The surface this nanobody covers is part strand and part loop. It belongs to a cupin 2 conserved barrel domain protein from Kineococcus, whose sequence here may be a single domain. The strands offer mostly nonpolar side chains, while the loops are rich in acidic residues and histidines.

Target sequence: MGTGRARPAQEFAEPAGPWVPAPAPARGVWNRVLGGEGDDAALLQRYEPGGTSGTEVLRHEHWEEVYVLSGALTDLTSGVVATAGTYAFRPPGMPHGPYRSEGGWEALVTTCPAAATTRPAAAD

Starting nanobody: QVQLQESGGGLVQPGGSLRLSCAASGTTLSHDSNGWYRQAPGKERELVASISPYGVLKYAESVEGRFTISRDNVKNTLYLQMNSLKPEDTAMYYCRDKYSKSWGQGTQVTVSS

Predicted complex (target, then binder):
Amino acid sequence: MGTGRARPAQEFAEPAGPWVPAPAPARGVWNRVLGGEGDDAALLQRYEPGGTSGTEVLRHEHWEEVYVLSGALTDLTSGVVATAGTYAFRPPGMPHGPYRSEGGWEALVTTCPAAATTRPAAAD
Amino acid sequence: QVQLQESGGGLVQPGGSLRLSCAASGTTLSHDSNGWYRQAPGKERELVASISPYGVLKYAESVEGRFTISRDNVKNTLYLQMNSLKPEDTAMYYCRDKYSKSWGQGTQVTVSS
């Protein structure tokens, strides 16, 4: 067995995995894993029309990127509307959302574990 | 204040099963990743299984196919179903909630004939 085998290479293929509902308090939100495991993964996220992440601001201790494929998602804190072709990058712990989509929304989400890196210590 | 209370450990014969529970209060487990870790005597704490906020699972190679992590959002409780237990699984098992950066106090699992 090789130690630390990286995420397997994957060529162009139709996604095979199931759409899995996001846990409460989200409603009408679905995730479909494209590859990876744990916090090192790529997935599709879909909001149905009327879908919501809930009422709380979200935070994750991982690096996260989001590229919007279709529809519109409203950040209920900032009022920003994320539409196709827009992009977000979130460092670990960044507050964001909550979200709602009136007409539906879909995006590619990628995550990477928070590295065991120091914050810029010289910025003291 | 955040509290994570593990339960479900015990003494079991090889080949047996146990189900660990981690009841959380003062935090919402579904906001971030959760995991089960274990520490055997003289060894460092190691990841056993984790579940991401998006439901993406990860297992240590030594337990894959035998253990199943799950989360009940209504009960705010993390579970580890442990099947086909081996003496090598003997350890103190800890619950980790990344959102609150909290650990439980642990529950002992002992597998011996």
């Amino acid at each position: 067995m090789g130690t630390g085998r990286a995420r397997p290479a994957q060529e162009f293929a139709e996604p095979a995995g199931p759409w899995v509902p996001a846990p409460a308090p989200a409603r009408g939100v679905w995730n479909r894993v494209l590859g990876g495991e744990g916090d090192d993964a790529a997935l599709l996220q879909r909001y149905e029309p009327g879908g919501t992440s809930g009422t709380e601001v979200l935070r994750h201790e991982h690096w996260e990127e989001v590229y919007v494929l279709s529809g519109a998602l409203t950040d209920l804190t900032s009022g920003v509307v994320a539409t196709a072709g827009t992009y977000a990058f979130r460092p670990p712990g960044m507050p964001h959302g909550p979200y709602r989509s009136e007409g539906g929304w879909e995006a590619l989400v990628t995550t990477c574990p928070a590295a065991a890196t120091t914050r810029p210590a010289a910025a003291d | 204040q955040v509290q994570l209370q593990e339960s479900g450990g015990g003494l079991v014969q090889p080949g047996g099963s146990l189900r660990l529970s981690c009841a959380a209060s003062g935090t919402t487990l579904s906001h971030d990743s959760n995991g089960w870790y274990r520490q055997a005597p003289g060894k460092e704490r190691e990841l056993v299984a984790s579940i991401s906020p998006y439901g993406v699972l990860k297992y240590a190679e030594s337990v894959e196919g035998r253990f199943t992590i799950s989360r009940d959002n209504v009960k705010n409780t993390l579970y580890l179903q442990m099947n086909s237990l081996k003496p090598e699984d003997t350890a103190m098992y800890y619950c980790r909630d990344k959102y609150s950066k909290s650990w439980g106090q642990g529950t002992q699992v002992t597998v011996s004939s």

All the structures here are computed, and every verdict on binding comes from a prediction rather than a measurement. Residues are numbered sequentially along each chain, without an antibody numbering scheme.

At the start, the binder's CDR1 lies against target P23, D39, E56, H60 and E61. CDR2 reaches the strands and neighbouring loops, and CDR3 meets target D39 and E61. Each variant is compared with the parent, the best design up to that point, and all mutations are in the binder.

## Tryptophan at 52

Binder S52, in CDR2, only grazes target G38 and D39. Can S52→W make more of this spot?

It is predicted to weaken binding sharply, and the model finds no convincing complex. A residue with little contact need not have room around it, and the indole is probably too large here.

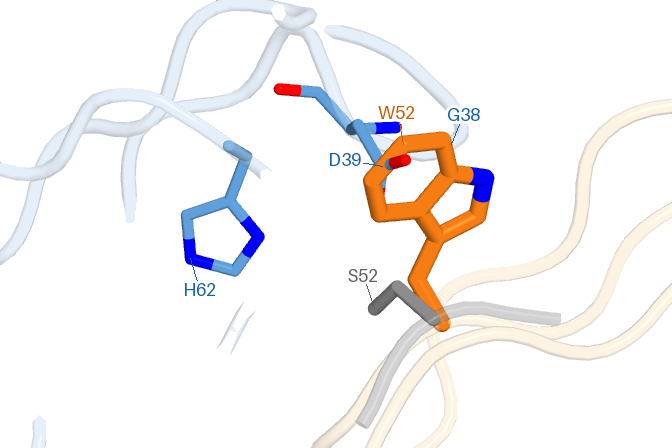
S52→W laid onto the parent's pose near target G38, D39 and H62, with the old side chain gray, the new one orange and target residues blue. Throughout, dashed lines are the polar contacts of just the one model drawn; a bond that most other predictions lack is treated as absent in the text.

## Leucine at 56

Binder V56, also in CDR2, nestles against target V33, E37, G38 and A41. What does V56→L, one carbon larger, do?

The modelled interaction gets much weaker, with no reliable placement of the binder. Valine branches right next to the backbone and leucine one carbon farther out, so shape may matter as much as hydrophobicity.

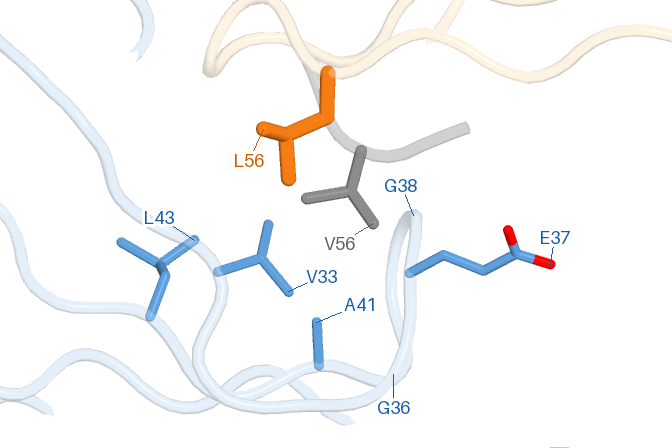
V56→L beside target V33, E37, G38, A41 and L43.

## Changes along CDR2

Binder S52 skims target G38 and D39, P53 rests on target H60 and H62, and V56 sits by target V33 and A41. How does S52→T/P53→L/V56→K fare?

Together these are predicted to weaken binding greatly, leaving the pose uncertain. A charged lysine in valine's largely nonpolar seat is a plausible cause, but the mutations cannot be separated.

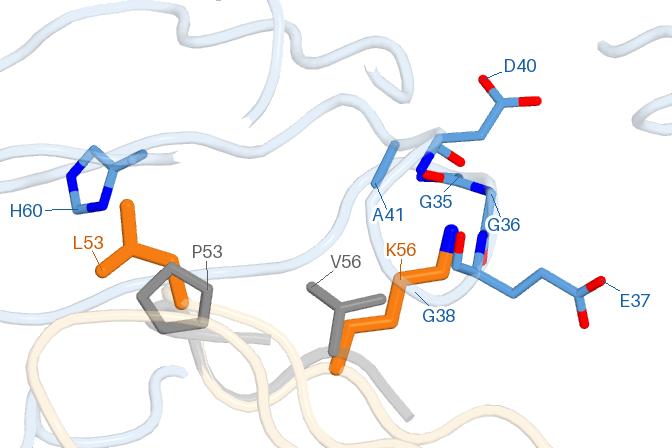
V56→K and P53→L laid onto the parent's pose near target E37, G38, D40, A41 and H60.

## Threonine at 58

Binder K58, in CDR2, lies along target E37. Will the shorter, neutral side chain of K58→T serve?

The modelled interaction becomes far weaker, and no dependable pose emerges. Although the lysine makes no salt bridge, its reach and positive charge may both be useful beside this acidic loop.

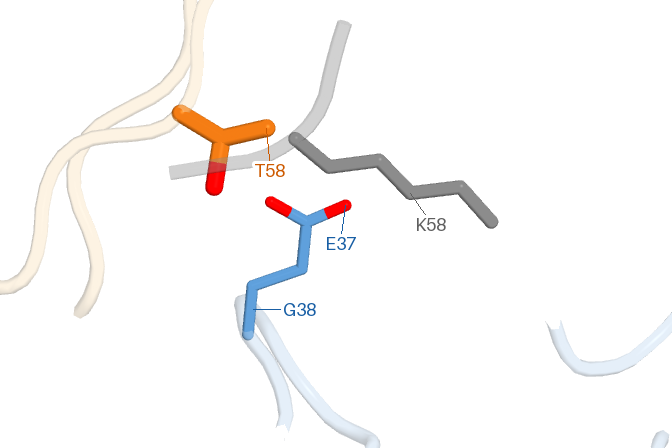
K58→T beside target E37 and G38.

## Phenylalanine at 56

V56→F puts an aromatic ring where the valine meets target V33, E37, G38 and A41. How does the site respond?

The mutation is predicted to weaken binding. The binder shifts, and F56 lies against target V20, N31, R32 and V33. Binder Y54 gains hydrogen bonds to target N31 and H62 but loses packing with E64 and V109, while binder S33 lets go of target D39. The ring seems to fit only by displacing its neighbours.

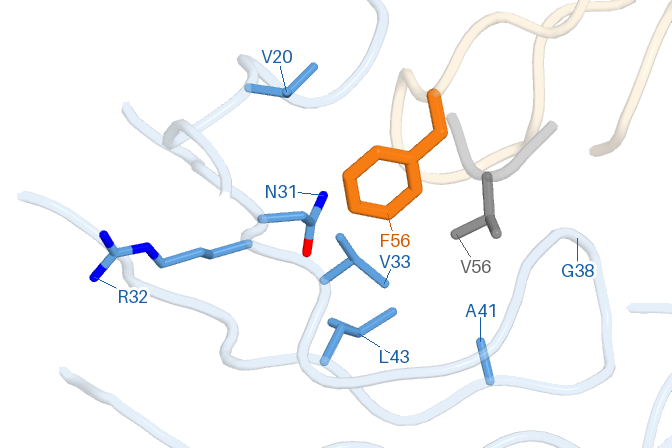
V56→F among target V20, N31, R32, V33 and A41.

## Phenylalanine at 33

Binder S33, in CDR1, hydrogen-bonds to target D39. Is S33→F a useful trade of polarity for surface area?

The modelled interaction gets much weaker, and the complex cannot be placed with confidence. Phenylalanine has no hydroxyl to offer and probably crowds the target's carboxylate.

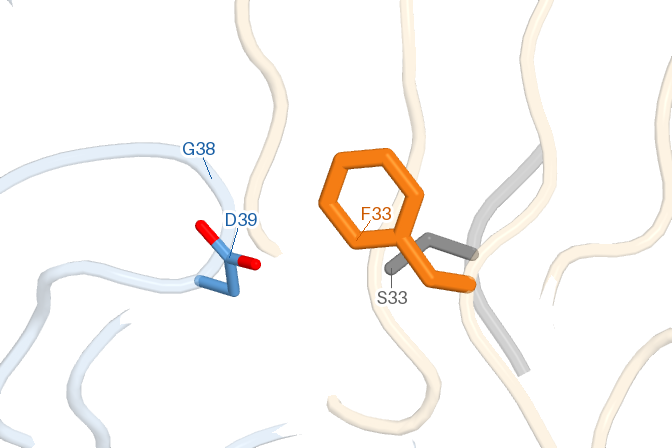
S33→F beside target G38 and D39.

## Arginine at 98

Binder K98, in CDR3, forms a salt bridge with target D39, leans on target E61 and hydrogen-bonds to its backbone. Does K98→R, which keeps the charge, make a difference?

It is predicted to strengthen binding, and this variant becomes the parent. R98 keeps those contacts and adds a hydrogen bond to target H62. Its broad guanidinium group can probably serve several partners more easily than lysine's amine.

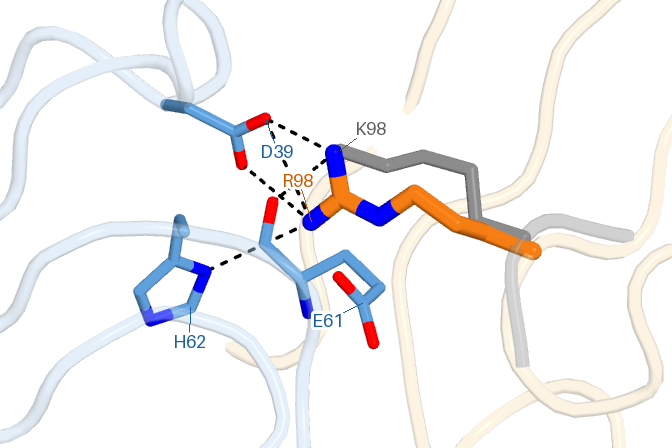
K98→R with target D39, E61 and H62.

## Changes in CDR2 and CDR3

Binder Y54 lies among target N31, L43, V109 and T111 and both touches and hydrogen-bonds to E64. Binder R98 engages target D39, E61 and H62, and Y99 rests on target R59. What follows from Y54→L/R98→H/Y99→I?

The modelled interaction gets weaker. In a shifted pose, L54 touches target H62 and makes a backbone hydrogen bond to N31, H98 finds no lasting partner, and I99 meets target E61. CDR1 rearranges too. Losing the tyrosine's contacts or the salt bridge could each contribute.

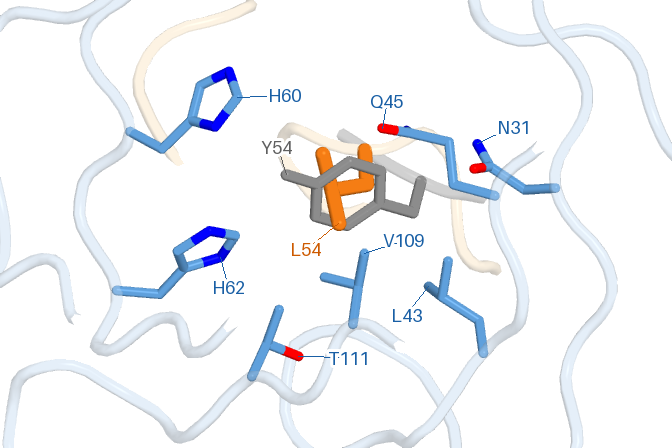
Y54→L near target N31, L43, H62, V109 and T111.

## Tyrosine at 53

In the current parent, binder P53 rests against target H62. What happens when P53→Y replaces its compact ring with an aromatic one?

The modelled interaction gets stronger, so Y53 is carried forward. It lies against target H60, while binder Y54 picks up target H62 and binder S52 settles onto target G38. Aromatic contact with the histidines probably helps, outweighing the loss of the hydrogen bond from binder S33 to target D39.

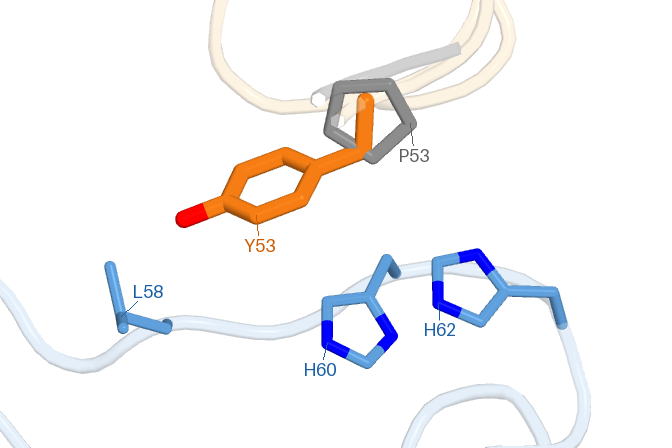
P53→Y near target L58, H60 and H62.

## Changes in CDR1 and CDR3

Binder H31 now only brushes target E56 and R59. Binder R98 pairs with target D39 and touches E61, and Y99 lies on target R59. Where does H31→N/R98→S/Y99→V lead?

The combination is predicted to weaken binding severely. Binder N31 makes only glancing contact, S98 and V99 both touch target E61, and binder S33 regains its bond to target D39. The missing salt bridge is a likely cause, though it is not isolated here.

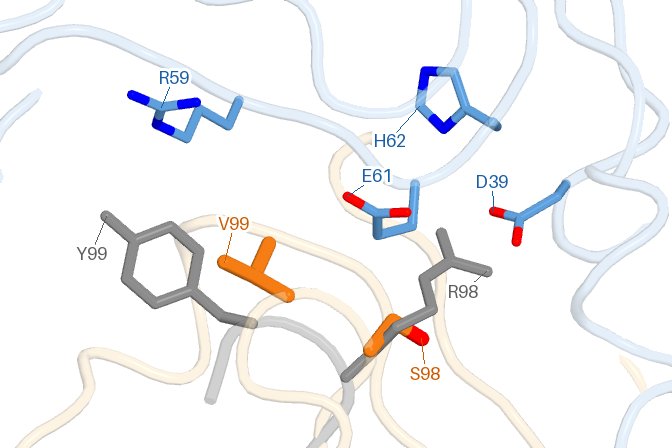
R98→S and Y99→V with target D39, R59, E61 and H62.

## Leucine at 54

Binder Y54 now contacts target L43, H62, E64, V109 and T111, with a hydrogen bond to E64. Can Y54→L, on its own, fill that role?

The modelled interaction gets far weaker. Of those partners, L54 keeps only L43. Binder H31 and S33 gain hydrogen bonds to target E56 and D39, while binder S30 leaves target P23. Leucine apparently lacks both the reach to span the site and a polar tip for the glutamate.

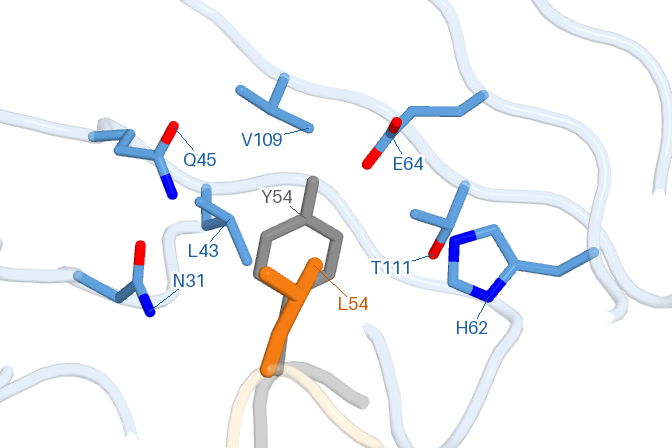
Y54→L facing target L43, H62, E64, V109 and T111.

## Isoleucine at 54

Y54→I offers a differently branched side chain to the same patch around target L43, E64 and V109. Does the branching matter?

This mutation is also predicted to weaken binding by a wide margin. I54 reaches only target N31 and L43. Binder Y53 takes over hydrogen bonding to target E64 without rescuing the design, which suggests that the ring's packing at 54 matters as well as its hydroxyl.

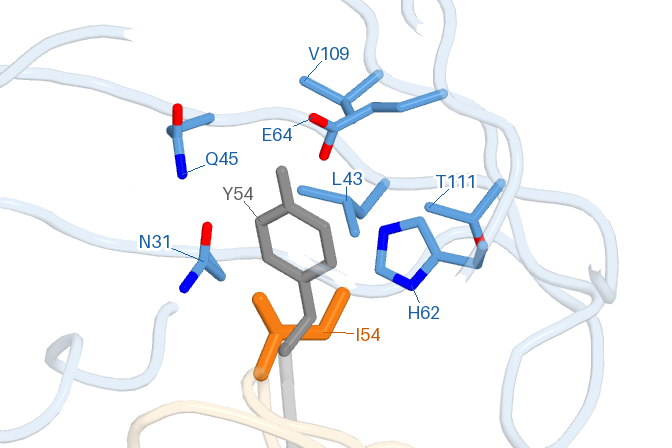
Y54→I facing target N31, L43, E64, V109 and T111.

## Glycine at 56

V56→G removes the side chain that touches target V33, E37, G38 and A41. What comes of the extra room?

The modelled interaction becomes much weaker. G56 hardly reaches target G38, and the return of binder S33's bond to target D39 does not compensate. The site probably needs filling, and glycine may also loosen the loop.

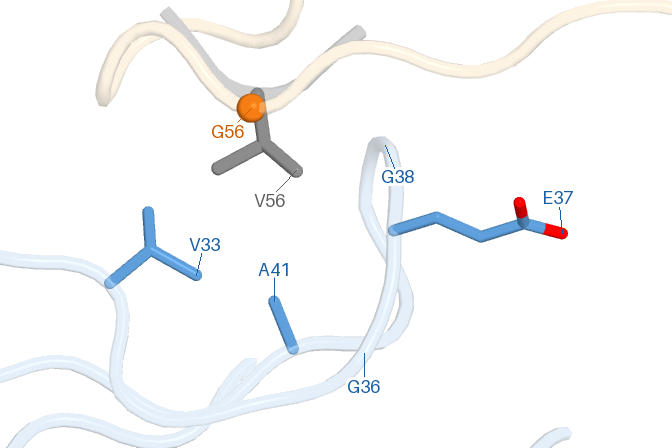
V56→G near target V33, E37, G38 and A41.

## Changes at 56, 59 and 98

Binder V56 sits by target V33 and A41, Y59 just brushes target R5, and R98 pairs with target D39. How does V56→Y/Y59→I/R98→Q turn out?

It is predicted to weaken binding drastically, and the model yields no trustworthy arrangement. Bulk at 56 and lost charge at 98 are both suspects, and little can be learned about position 59.

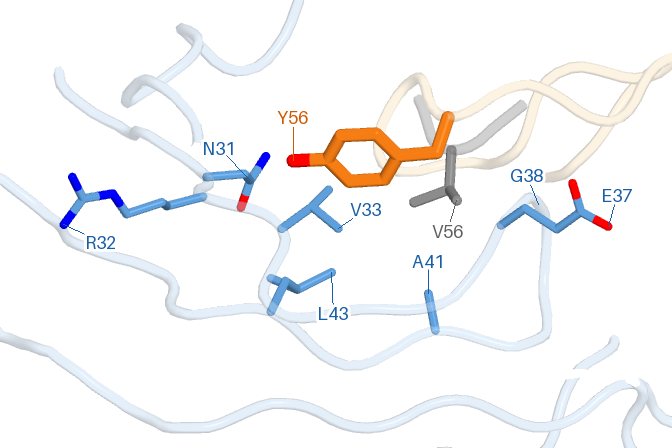
V56→Y near target N31, R32, V33, E37, G38 and A41.

## Isoleucine at 57

Binder L57, in CDR2, shares a backbone-to-backbone hydrogen bond with target G38. What effect does L57→I have?

The modelled interaction stays about the same, and the parent is kept. I57 makes the same bond, which belongs to the main chain and so probably depends little on the side chain.

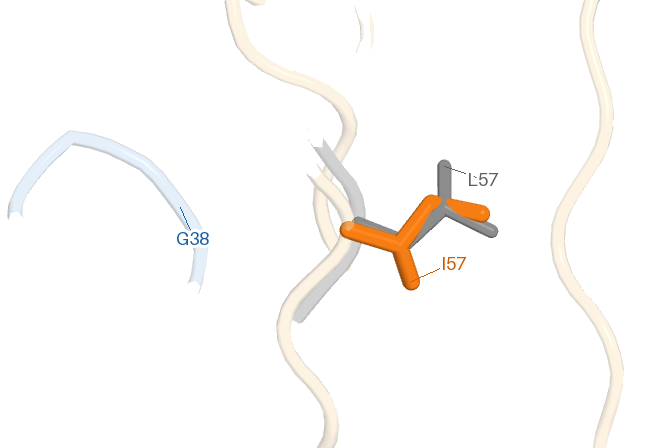
L57→I beside target G38.

## Changes at 31, 56 and 57

Binder H31 grazes target E56 and R59, V56 touches target V33, E37, G38 and A41, and L57 bonds to the backbone of target G38. What does H31→K/V56→I/L57→P bring?

The set is predicted to strengthen binding, and all three mutations enter the parent. K31 forms a salt bridge with target E56, I56 lies against target V33 and E37, and P57 preserves the backbone bond. Binder Y54 exchanges target H62 for N31. The new charge pair may help, and isoleucine retains valine's branching near the backbone, but no single mutation can be credited.

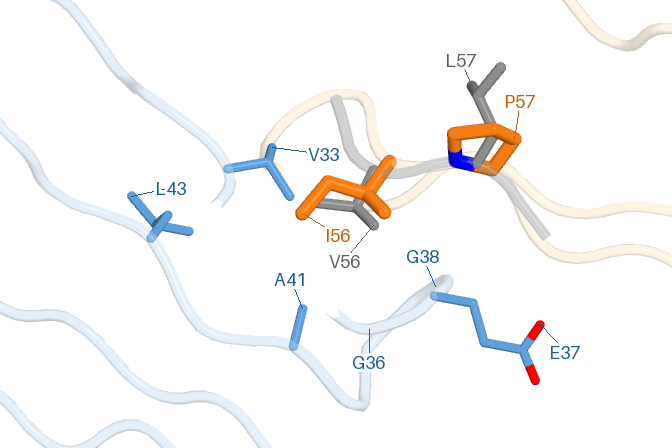
V56→I and L57→P beside target V33, E37, G38 and A41.

## Asparagine at 98

Binder R98 still pairs with target D39 and leans on E61. Can the polar but uncharged side chain of R98→N stand in?

The modelled interaction gets weaker. N98 scarcely reaches target E61, and the salt bridge is gone. Binder D32 also ends up against target E61, bringing like charges together. Arginine's length and charge both seem useful here.

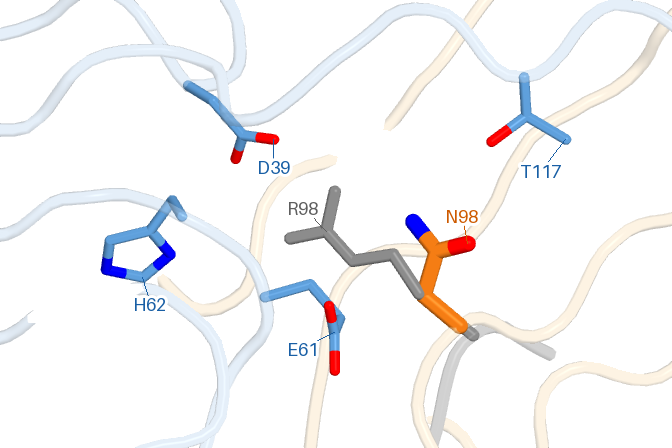
R98→N near target D39, E61 and H62.

## Leucine at 32

Binder D32, in CDR1, touches target H60 and hydrogen-bonds to the backbone of E61. On so acidic a surface, what does removing its charge with D32→L do?

It is predicted to weaken binding greatly. L32 holds no stable contact, and the binder shifts, with S30 leaving target P23 and R98 no longer resting on target E61. The aspartate probably helps position CDR1 through a hydrogen bond that leucine's side chain cannot make.

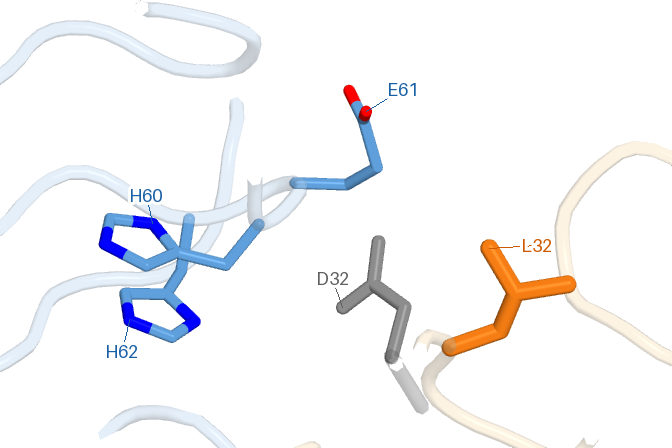
D32→L near target H60, E61 and H62.

## Proline at 98

R98→P puts a rigid ring in place of the arginine that engages target D39 and E61. How does the interface take it?

The modelled interaction gets far weaker. P98 has only a faint contact with target E61 and no salt bridge. Proline may also distort CDR3, which could explain a larger loss than with asparagine.

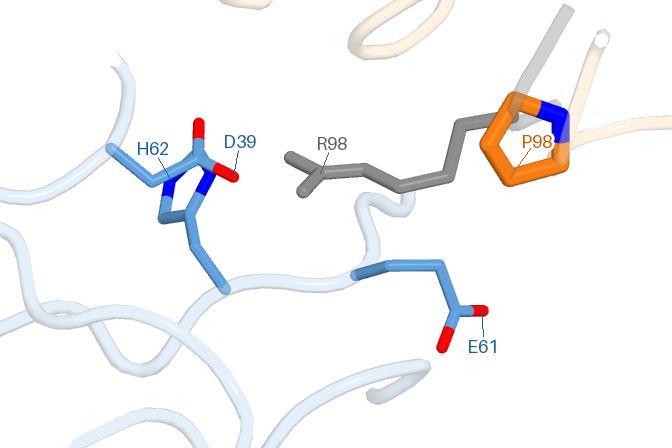
R98→P near target D39, E61 and H62.

## The resulting design

The best design carries H31→K/P53→Y/V56→I/L57→P/K98→R. It is predicted to bind far more strongly than the starting nanobody, and its interface is modelled with confidence.

Final nanobody: QVQLQESGGGLVQPGGSLRLSCAASGTTLSKDSNGWYRQAPGKERELVASISYYGIPKYAESVEGRFTISRDNVKNTLYLQMNSLKPEDTAMYYCRDRYSKSWGQGTQVTVSS

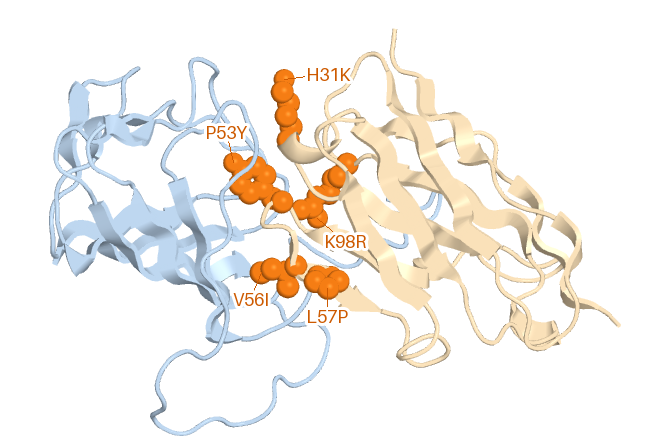
The whole final complex, with the target pale blue, the binder pale orange and side chains that differ from the start as orange spheres.

## What this target wants

The predictions favor an aromatic centre in CDR2. Binder Y54 spans the strand residues around target L43, V109 and T111 and hydrogen-bonds to E64, a role that neither leucine nor isoleucine fills. Beside it, binder Y53 covers target H60 and H62. Position 56 appears to need a compact nonpolar side chain branched next to the backbone, valine or isoleucine, against target V33. Position 57 contributes through its backbone bond to target G38 and seems more tolerant.

Around that centre, the predictions favor long, positive side chains facing the acidic loops: binder R98 at target D39, K58 along target E37 and, on less direct evidence, K31 at target E56. Binder D32 is worth keeping despite its negative charge, probably for its hydrogen bond to the target's backbone.

The modelled results argue against large rings at binder positions 33 and 52, against leucine, glycine or aromatics at 56, and against giving up the charge at 98. They also caution against judging a design by one contact, since the hydrogen bond from binder S33 to target D39 disappears in a variant predicted to be stronger and returns in several predicted to be much weaker.